User: The target is a bacterial blue (type 1) copper domain-containing protein.

Target sequence: MKKIAILSLLSLSLIACGGEAEKKEDSKMTIGGNETEVKDEKSTESTEEENGVIQLSLEGNDQMKYNKKRLRAKAGAEVELTFKHVGEMSKQAMGHNFVLLKKGTDIMAFGEKAAGAVDNDYIPQDTYEVIVHTEMLGGGESTVLKFTAPTEKGEYDFICSFPGHVALMKGKFIVN

Starting minibinder: QPSEEELEERMREKLRRMLREERREDDDDDDDEESEEEREFIERNARAAIESRKENEEDYEEFKRFILQ

Predicted structure:
């Protein structure tokens, strides 16, 4: 099953750009002008909201990396984060979670404390530092975390708390 | 093939490289002088990554693949 997903090597041809399509024809020397001008206003205004809920996504992989360094939500908004482990390695060898921390948390010190929380999916038991977190995922797994974004505006850190991962797997959750 | 010490060293190198990459993105050129605090962090995290996985042979073999890539 996973082997079929590796067909991505065909995409290195980049032919995608030519084949198709849409443009030709336009005669005027406009070929460059109008098609590329698709106003991205939709994407900048693209509301990640559905029914007032902000929709976010994040992936962790077998290279011990998230695919995004920044996530954004309005203060106090309801958030639905879809988190996926897009790799193939097991939870025990390359587990990933999403842990949202309070402002000002020393993520290096937190990560060291979390590494000792073996029996709690690497979430320290009495930590006031954690706002929300997902469960730990192994390759091919996904989860949806629903939470209320912090009401205090600013930047919050998110990390993976699996041992050793916080050094590489961290980002900013921007509340504005 | 690689000893545990070699794997830990490779993991330290991987962590060190990634931390330098982040500094270039956020700060400036390559003033990459590693602070003592950063060095200790790298050492502890590399060890934790190995130790947490070597208790189970399958987990360890999977993680070796990551380190050696």
């Amino acid at each position: 099953m996973k082997k079929i997903a590796i067909l991505s090597l065909l995409s290195l041809s980049l032919i995608a750009c030519g084949g198709e399509a849409e443009k030709k024809e336009d005669s005027k020397m406009t070929i460059g002008g109008n098609e590329t001008e698709v106003k991205d206003e939709k994407s900048t205004e693209s509301t990640e909201e559905e029914n007032g809920v902000i929709q976010l996504s994040l992936e962790g992989n077998d290279q011990m990396k998230y695919n995004k360094k920044r996530l954004r939500a309005k203060a106090g908004a309801e958030v639905e984060l879809t988190f996926k482990h897009v790799g193939e390695m097991s939870k025990q060898a390359m587990g990933h979670n999403f842990v949202l921390l309070k402002k000002g948390t020393d993520i290096m010190a937190f990560g060291e404390k979390a590494a000792g929380a073996v029996d709690n999916d690497y979430i320290p038991q009495d930590t006031y530092e954690v706002i929300v977190h997902t469960e730990m995922l192994g390759g091919g797994e996904s989860t949806v975390l629903k939470f209320t974004a912090p009401t205090e505006k600013g930047e919050y850190d998110f990390i993976c708390s699996f041992p050793g991962h916080v050094a590489l797997m961290k980002g900013k959750f921007i509340v504005n | 093939q690689p000893s545990e010490e070699e794997l830990e060293e490779r993991m330290r190198e991987k962590l060190r490289r990634m931390l330098r990459e982040e500094r270039r993105e956020d700060d400036d050129d390559d003033d990459d002088e590693e602070s003592e605090e950063e060095r200790e962090f790298i050492e502890r995290n590399a060890r934790a990554a190995i130790e947490s996985r070597k208790e189970n042979e399958e987990d360890y073999e999977e993680f070796k693949r990551f380190i050696l890539q």

Every structure and outcome here is a computational prediction, with no assay behind it.

Up, down, or flat: predicted binding after F41Q and F66R?

Expert: Down. These mutations put polar side chains in place of aromatic rings on the binder's second and third helices. Neither version docks reliably, so contacts cannot explain the drop. The starting design remains the reference.

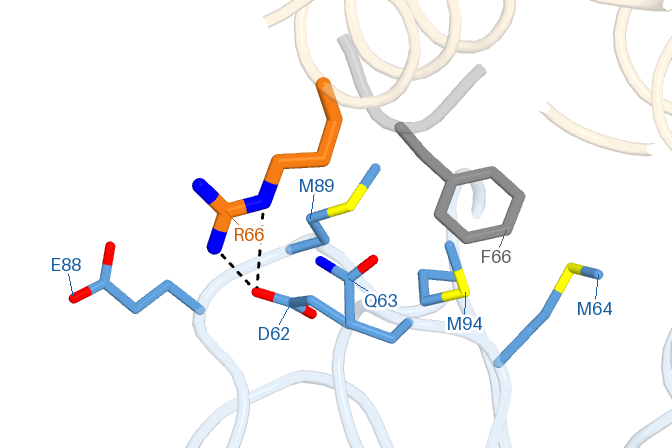
F66R near target D62, Q63, M64, E88, M89 and M94, with the old side chain gray, the new one orange and target residues blue. In every panel, a dashed line is a polar contact in that particular model; a bond that most other predictions lack is treated as absent in the text.

User: Does N45D make the binder stickier in the model?

Expert: Yes, predicted to be far stickier. A definite binding pose emerges, in which D45, on helix 2, rests against target G164 and hydrogen-bonds to the backbone of V166 and A167. A carboxylate is a good partner for backbone NH groups, which may help anchor this pose. The mutant becomes the reference.

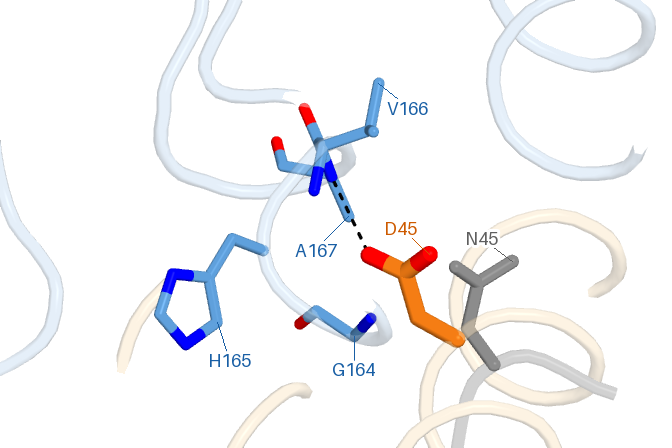
N45D beside target G164, H165, V166 and A167.

User: Is R23Y with D31S harmful or helpful?

Expert: Very harmful, apparently: predicted binding falls steeply. Neither binder R23, on helix 1, nor D31, in a loop, keeps steady contact with the target, yet the mutant has no reliable placement. The contacts do not explain this, and both mutations are dropped.

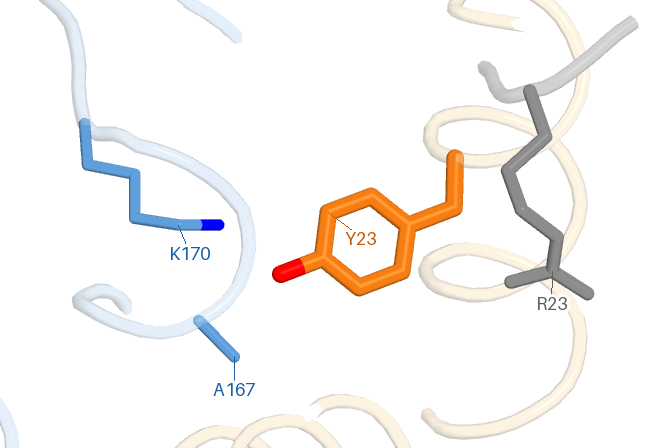
R23Y overlaid on the reference pose, near target A167 and K170.

User: How would you describe the impact of A49I?

Expert: Strongly negative for predicted binding. On helix 2, A49 only grazes target P163 and G164. Isoleucine sits against G164, and binder D59 gains a hydrogen bond to target S90, but binder M11, F41 and D45 lose their packing with target M64, V166 and G164, respectively. The bulkier side chain probably wedges the surfaces apart, so alanine stays.

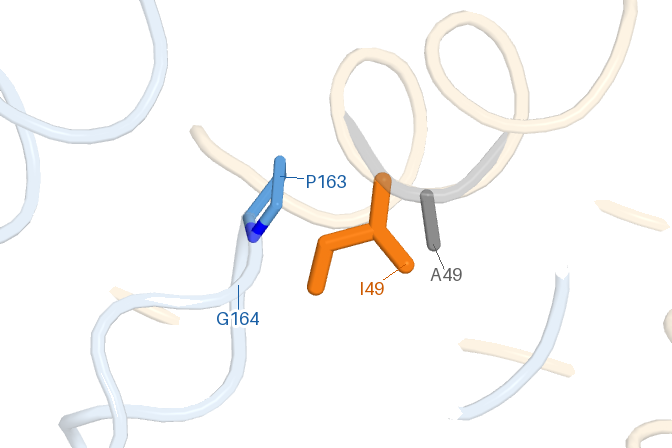
A49I by target P163 and G164, with the old binder overlaid on the new pose.

User: Identify the impact of F41Y, D45N, R53S and E62R together.

Expert: Predicted binding strength decreases sharply. F41 lies against target I107, M108, V166 and A167, while tyrosine retains only M108. N45 lacks the aspartate's backbone hydrogen bonds. Further along helix 2, R53 hydrogen-bonds to the backbone of target A93 and P163 and leans on F162, whereas serine just brushes A93. On helix 3, R62 trades the glutamate's hydrogen bonds to target S90 for a salt bridge with E88. The pose shifts, no single mutation can be blamed, and the reference stands.

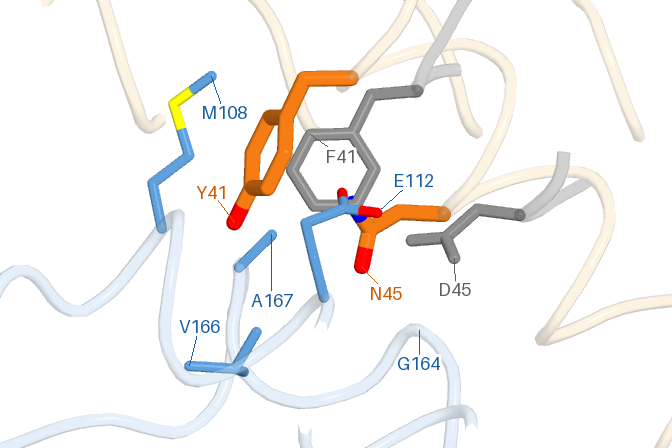
F41Y and D45N near target M108, E112, G164, V166 and A167, with the old binder overlaid on the new pose.

User: After S52A, is binding up, down, or flat?

Expert: Essentially flat, as computed. Serine and alanine both nestle against target P163 from helix 2, suggesting that the hydroxyl adds little. The reference keeps S52.

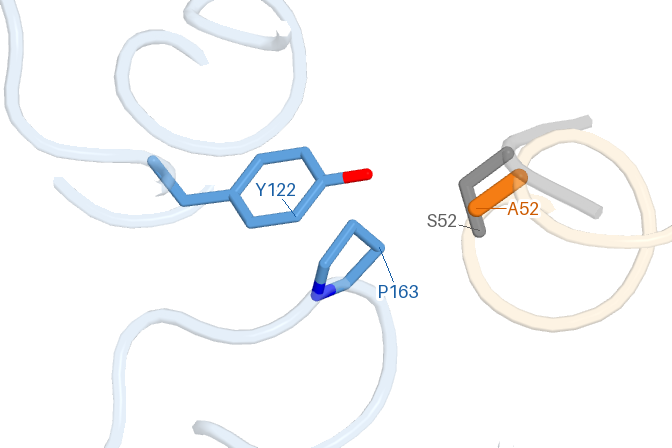
S52A near target Y122 and P163.

User: Does R53L make the binder stickier?

Expert: No, it is predicted to be far less sticky, and it no longer settles into a clear pose. Leucine cannot donate the arginine's hydrogen bonds to the backbone of target A93 and P163, which this reference seems to depend on. R53 stays.

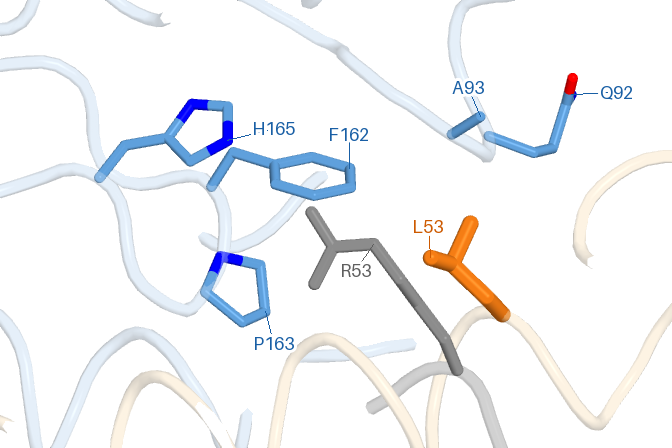
R53L near target Q92, A93, F162, P163 and H165.

User: Is E62R with F66M harmful or helpful?

Expert: Very harmful, according to the prediction. In the reference, binder E62 touches target M89 and A93 and hydrogen-bonds to S90, while F66 lies against target Q63, M64 and M94. Reversing the charge and removing the ring disturbs both of these helix 3 footholds, and the pose becomes uncertain. The pair is not kept.

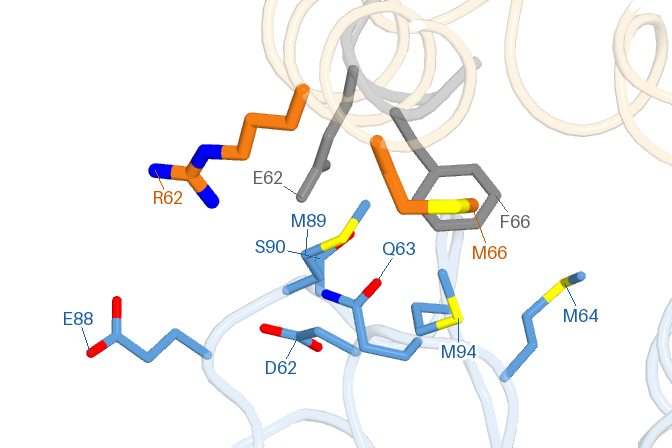
E62R and F66M near target D62, Q63, M64, E88, M89, S90 and M94.

User: What is the impact of L15I, D26E, A48I and S52A?

Expert: Most likely negligible for predicted binding. On helix 1, I15 meets target L168, where leucine only skims M64 and G164, and position 26 remains at the fringe of target K69. On helix 2, I48 turns glancing contacts into packing against target E112 and P163, and A52 still touches P163. The added contact brings no net gain, so the reference is unchanged.

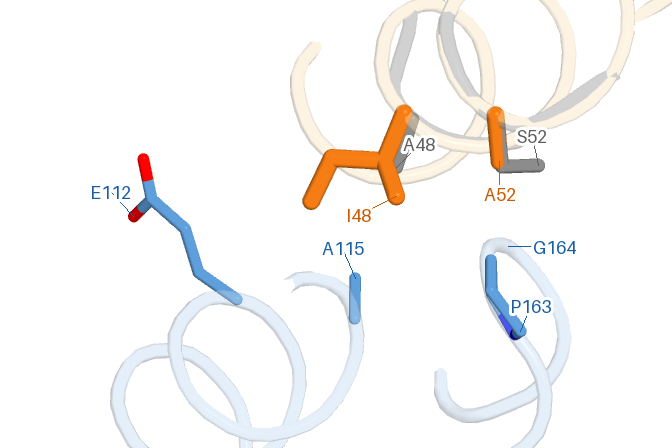
A48I and S52A near target E112, A115, P163 and G164, with the old binder overlaid on the new pose.

User: Identify the impact of L19I, F41Y, D45N and E62M.

Expert: Computed binding strength decreases greatly, and no dependable pose remains. Binder L19, on helix 1, and F41 both cover the hydrophobic patch around target A167, and their replacements are chemically similar. The other mutations remove the carboxylates that bond to target S90 and the V166–A167 backbone. That is a plausible cause, though the effects cannot be separated. None is carried forward.

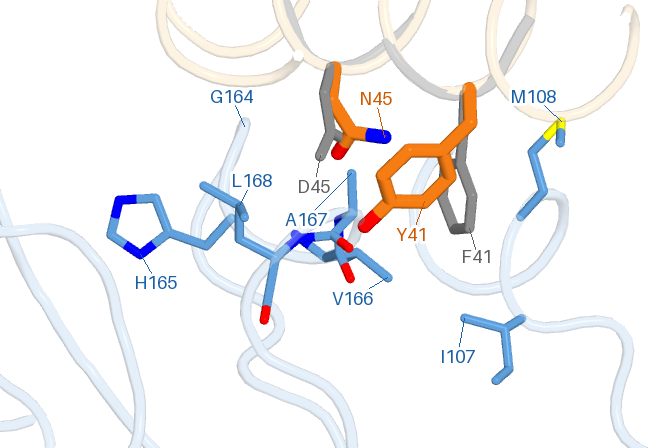
F41Y and D45N overlaid on the reference pose, near target I107, M108 and G164 through L168.

User: Up, down, or flat after L15R and E62N?

Expert: Far down in the prediction, with the binder's placement unresolved. Arginine puts a charge where leucine lightly touches target M64 and G164. Asparagine is shorter than glutamate and may not reach target S90. Either could matter, and the reference holds.

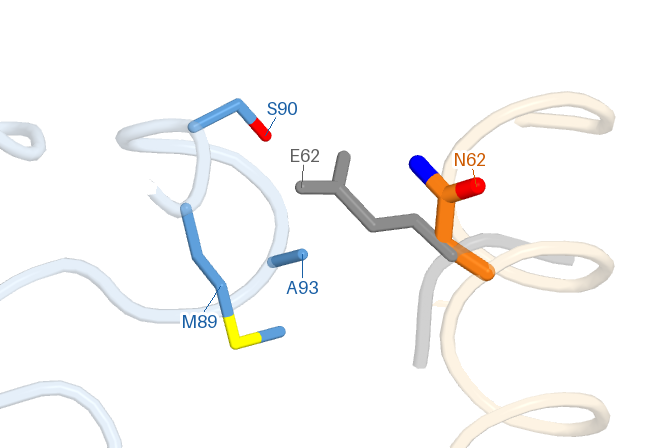
E62N overlaid on the reference pose, near target M89, S90 and A93.

User: Does E62R alone make the binder stickier?

Expert: No, much less sticky, as modelled. Arginine keeps contact with target M89 but loses A93 and the hydrogen bonds to S90, and it forms no salt bridge with E88. Binder D59 takes over contacts with S90 and A93, and D45 gains a bond to the target G164 backbone, apparently without making up the loss. E62 stays.

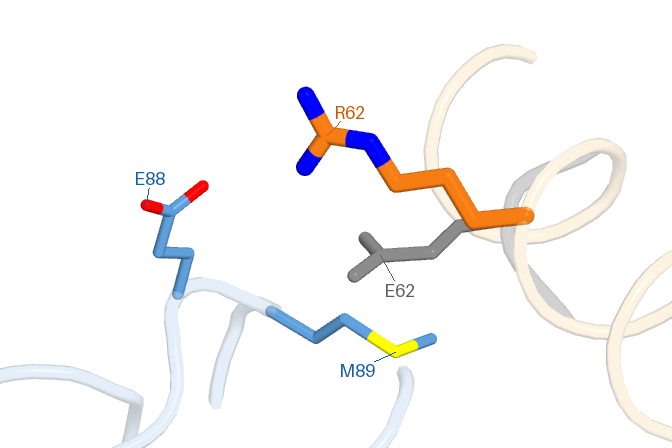
E62R near target E88 and M89, with the old binder overlaid on the new pose.

User: Is combining D45N, R53L, E62R and F66M harmful or helpful?

Expert: Helpful, apparently: predicted binding improves, and this becomes the reference. N45 gives up the backbone hydrogen bonds but rests on target G164 and A167. L53 likewise loses its bonds and lies against target A93. R62 leaves target S90 for a salt bridge with E88, keeping M89, while M66 retains only target Q63.

The pose shifts, adding a salt bridge from binder E25 to target K69 and bringing binder F41 against target E112 and A48 against P163. Binder M11, S52 and D59 lose contacts. N45, L53 and R62 each fare far worse individually, so the combination seems to suit a different seating. The E88 bridge cannot be the whole explanation, since the unsuccessful mutant containing R53S also has it.

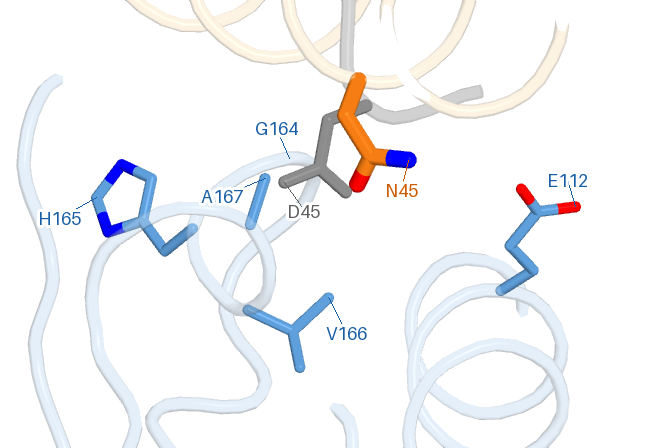
D45N near target E112, G164, H165, V166 and A167.

User: How would you describe the impact of L53V with N56D?

Expert: Strongly negative, going by the model, which can no longer place the binder with confidence. Valine may be too short to reach target A93 as leucine does, and N56D adds a charge to a binder loop that grazes target S90 and A93. Their shares are unknown, and neither is kept.

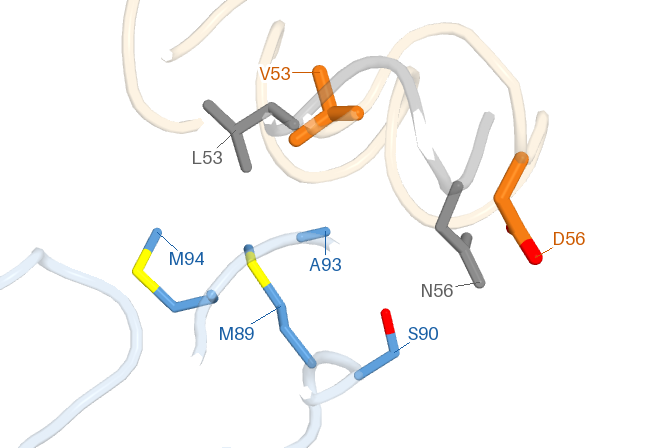
L53V and N56D overlaid on the reference pose, near target M89, S90, A93 and M94.

User: Identify the impact of E22Y, E25N, D26E and A49R.

Expert: Expected binding strength decreases steeply, and the docking becomes unreliable. Binder E22 and E25 form salt bridges with target K69 that tyrosine and asparagine cannot make. D26E preserves the charge near target K170, while A49R puts a long, charged side chain where alanine fits against target M64. Lost charge pairing and crowding are both plausible causes. The reference is retained.

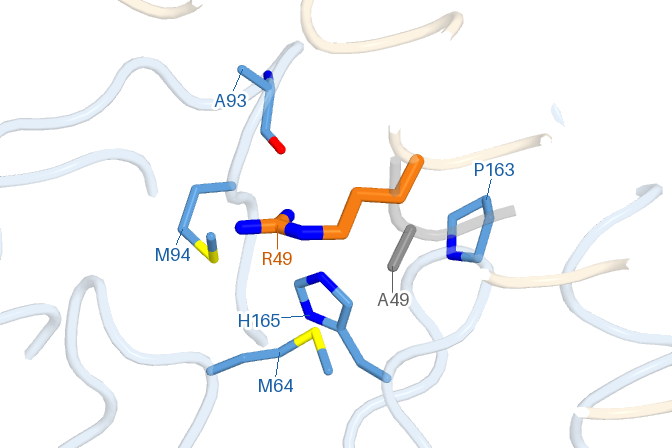
A49R overlaid on the reference pose, near target M64, A93, M94, P163 and H165.

User: Up, down, or flat after L19I and F41Y?

Expert: Up, by prediction, and both are carried forward. I19 covers target A167 and L168 just as leucine does. Y41 keeps target M108 and A167 but loses E112. The contacts do not explain the gain or show which mutation supplies it. The same pair fares badly alongside D45N and E62M in an earlier reference, so context seems to matter.

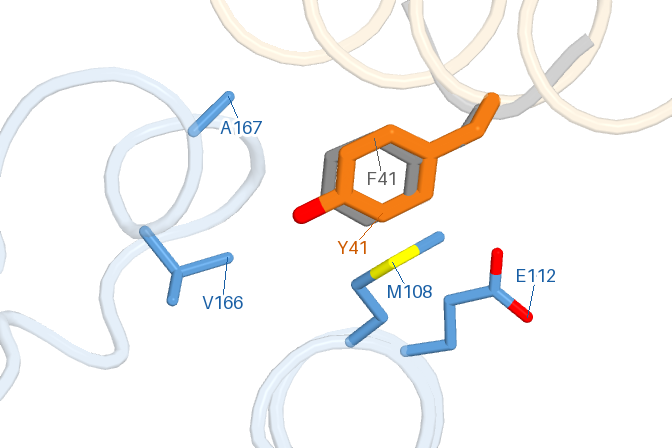
F41Y near target M108, E112, V166 and A167.

User: Which design is best overall, and what does this target want?

Expert: That last mutant is best, with a confidently modelled interface and far better predicted binding than the start. It carries L19I, F41Y, R53L, E62R and F66M, with position 45 back to asparagine.

Final sequence: QPSEEELEERMREKLRRMIREERREDDDDDDDEESEEEREYIERNARAAIESLKENEEDYERFKRMILQ

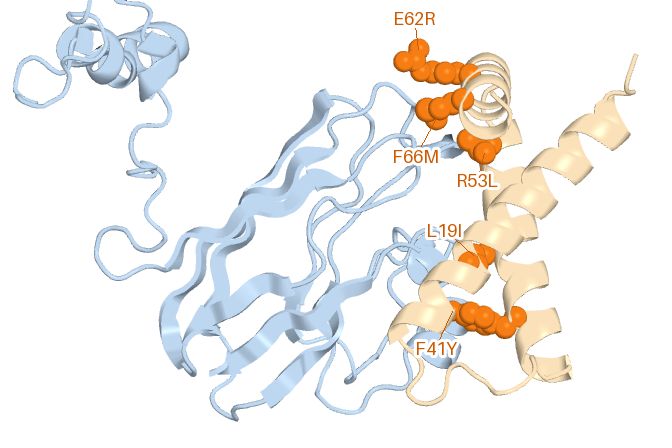
The final complex, with the target pale blue, the binder pale orange and side chains that differ from the start as orange spheres.

The predictions favor hydrophobic coverage of the target's central patch. Binder M18, I19 and aromatic Y41 together cover target M108, A167 and L168, while small A48, A49 and S52 fit against target P163, M64 and F162. Binder L53 rests on target A93, F63 on M89 and M94, and M66 on D62 and Q63.

Around this patch, the favored design pairs charges: binder E22 and E25 with target K69, D26 with K170, R44 with E112, and R62 with E88. Binder D59 hydrogen-bonds to target S90. Several of these contacts are never tested separately.

The predictions argue against bulk at binder position 49 and against treating positions 45, 53 and 62 independently. D45, R53 and E62 suit one pose through hydrogen bonds, while N45, L53 and R62, accompanied by M66, suit a better-scoring one through packing and charge pairing. Every partial switch tried between these sets is predicted to bind far worse.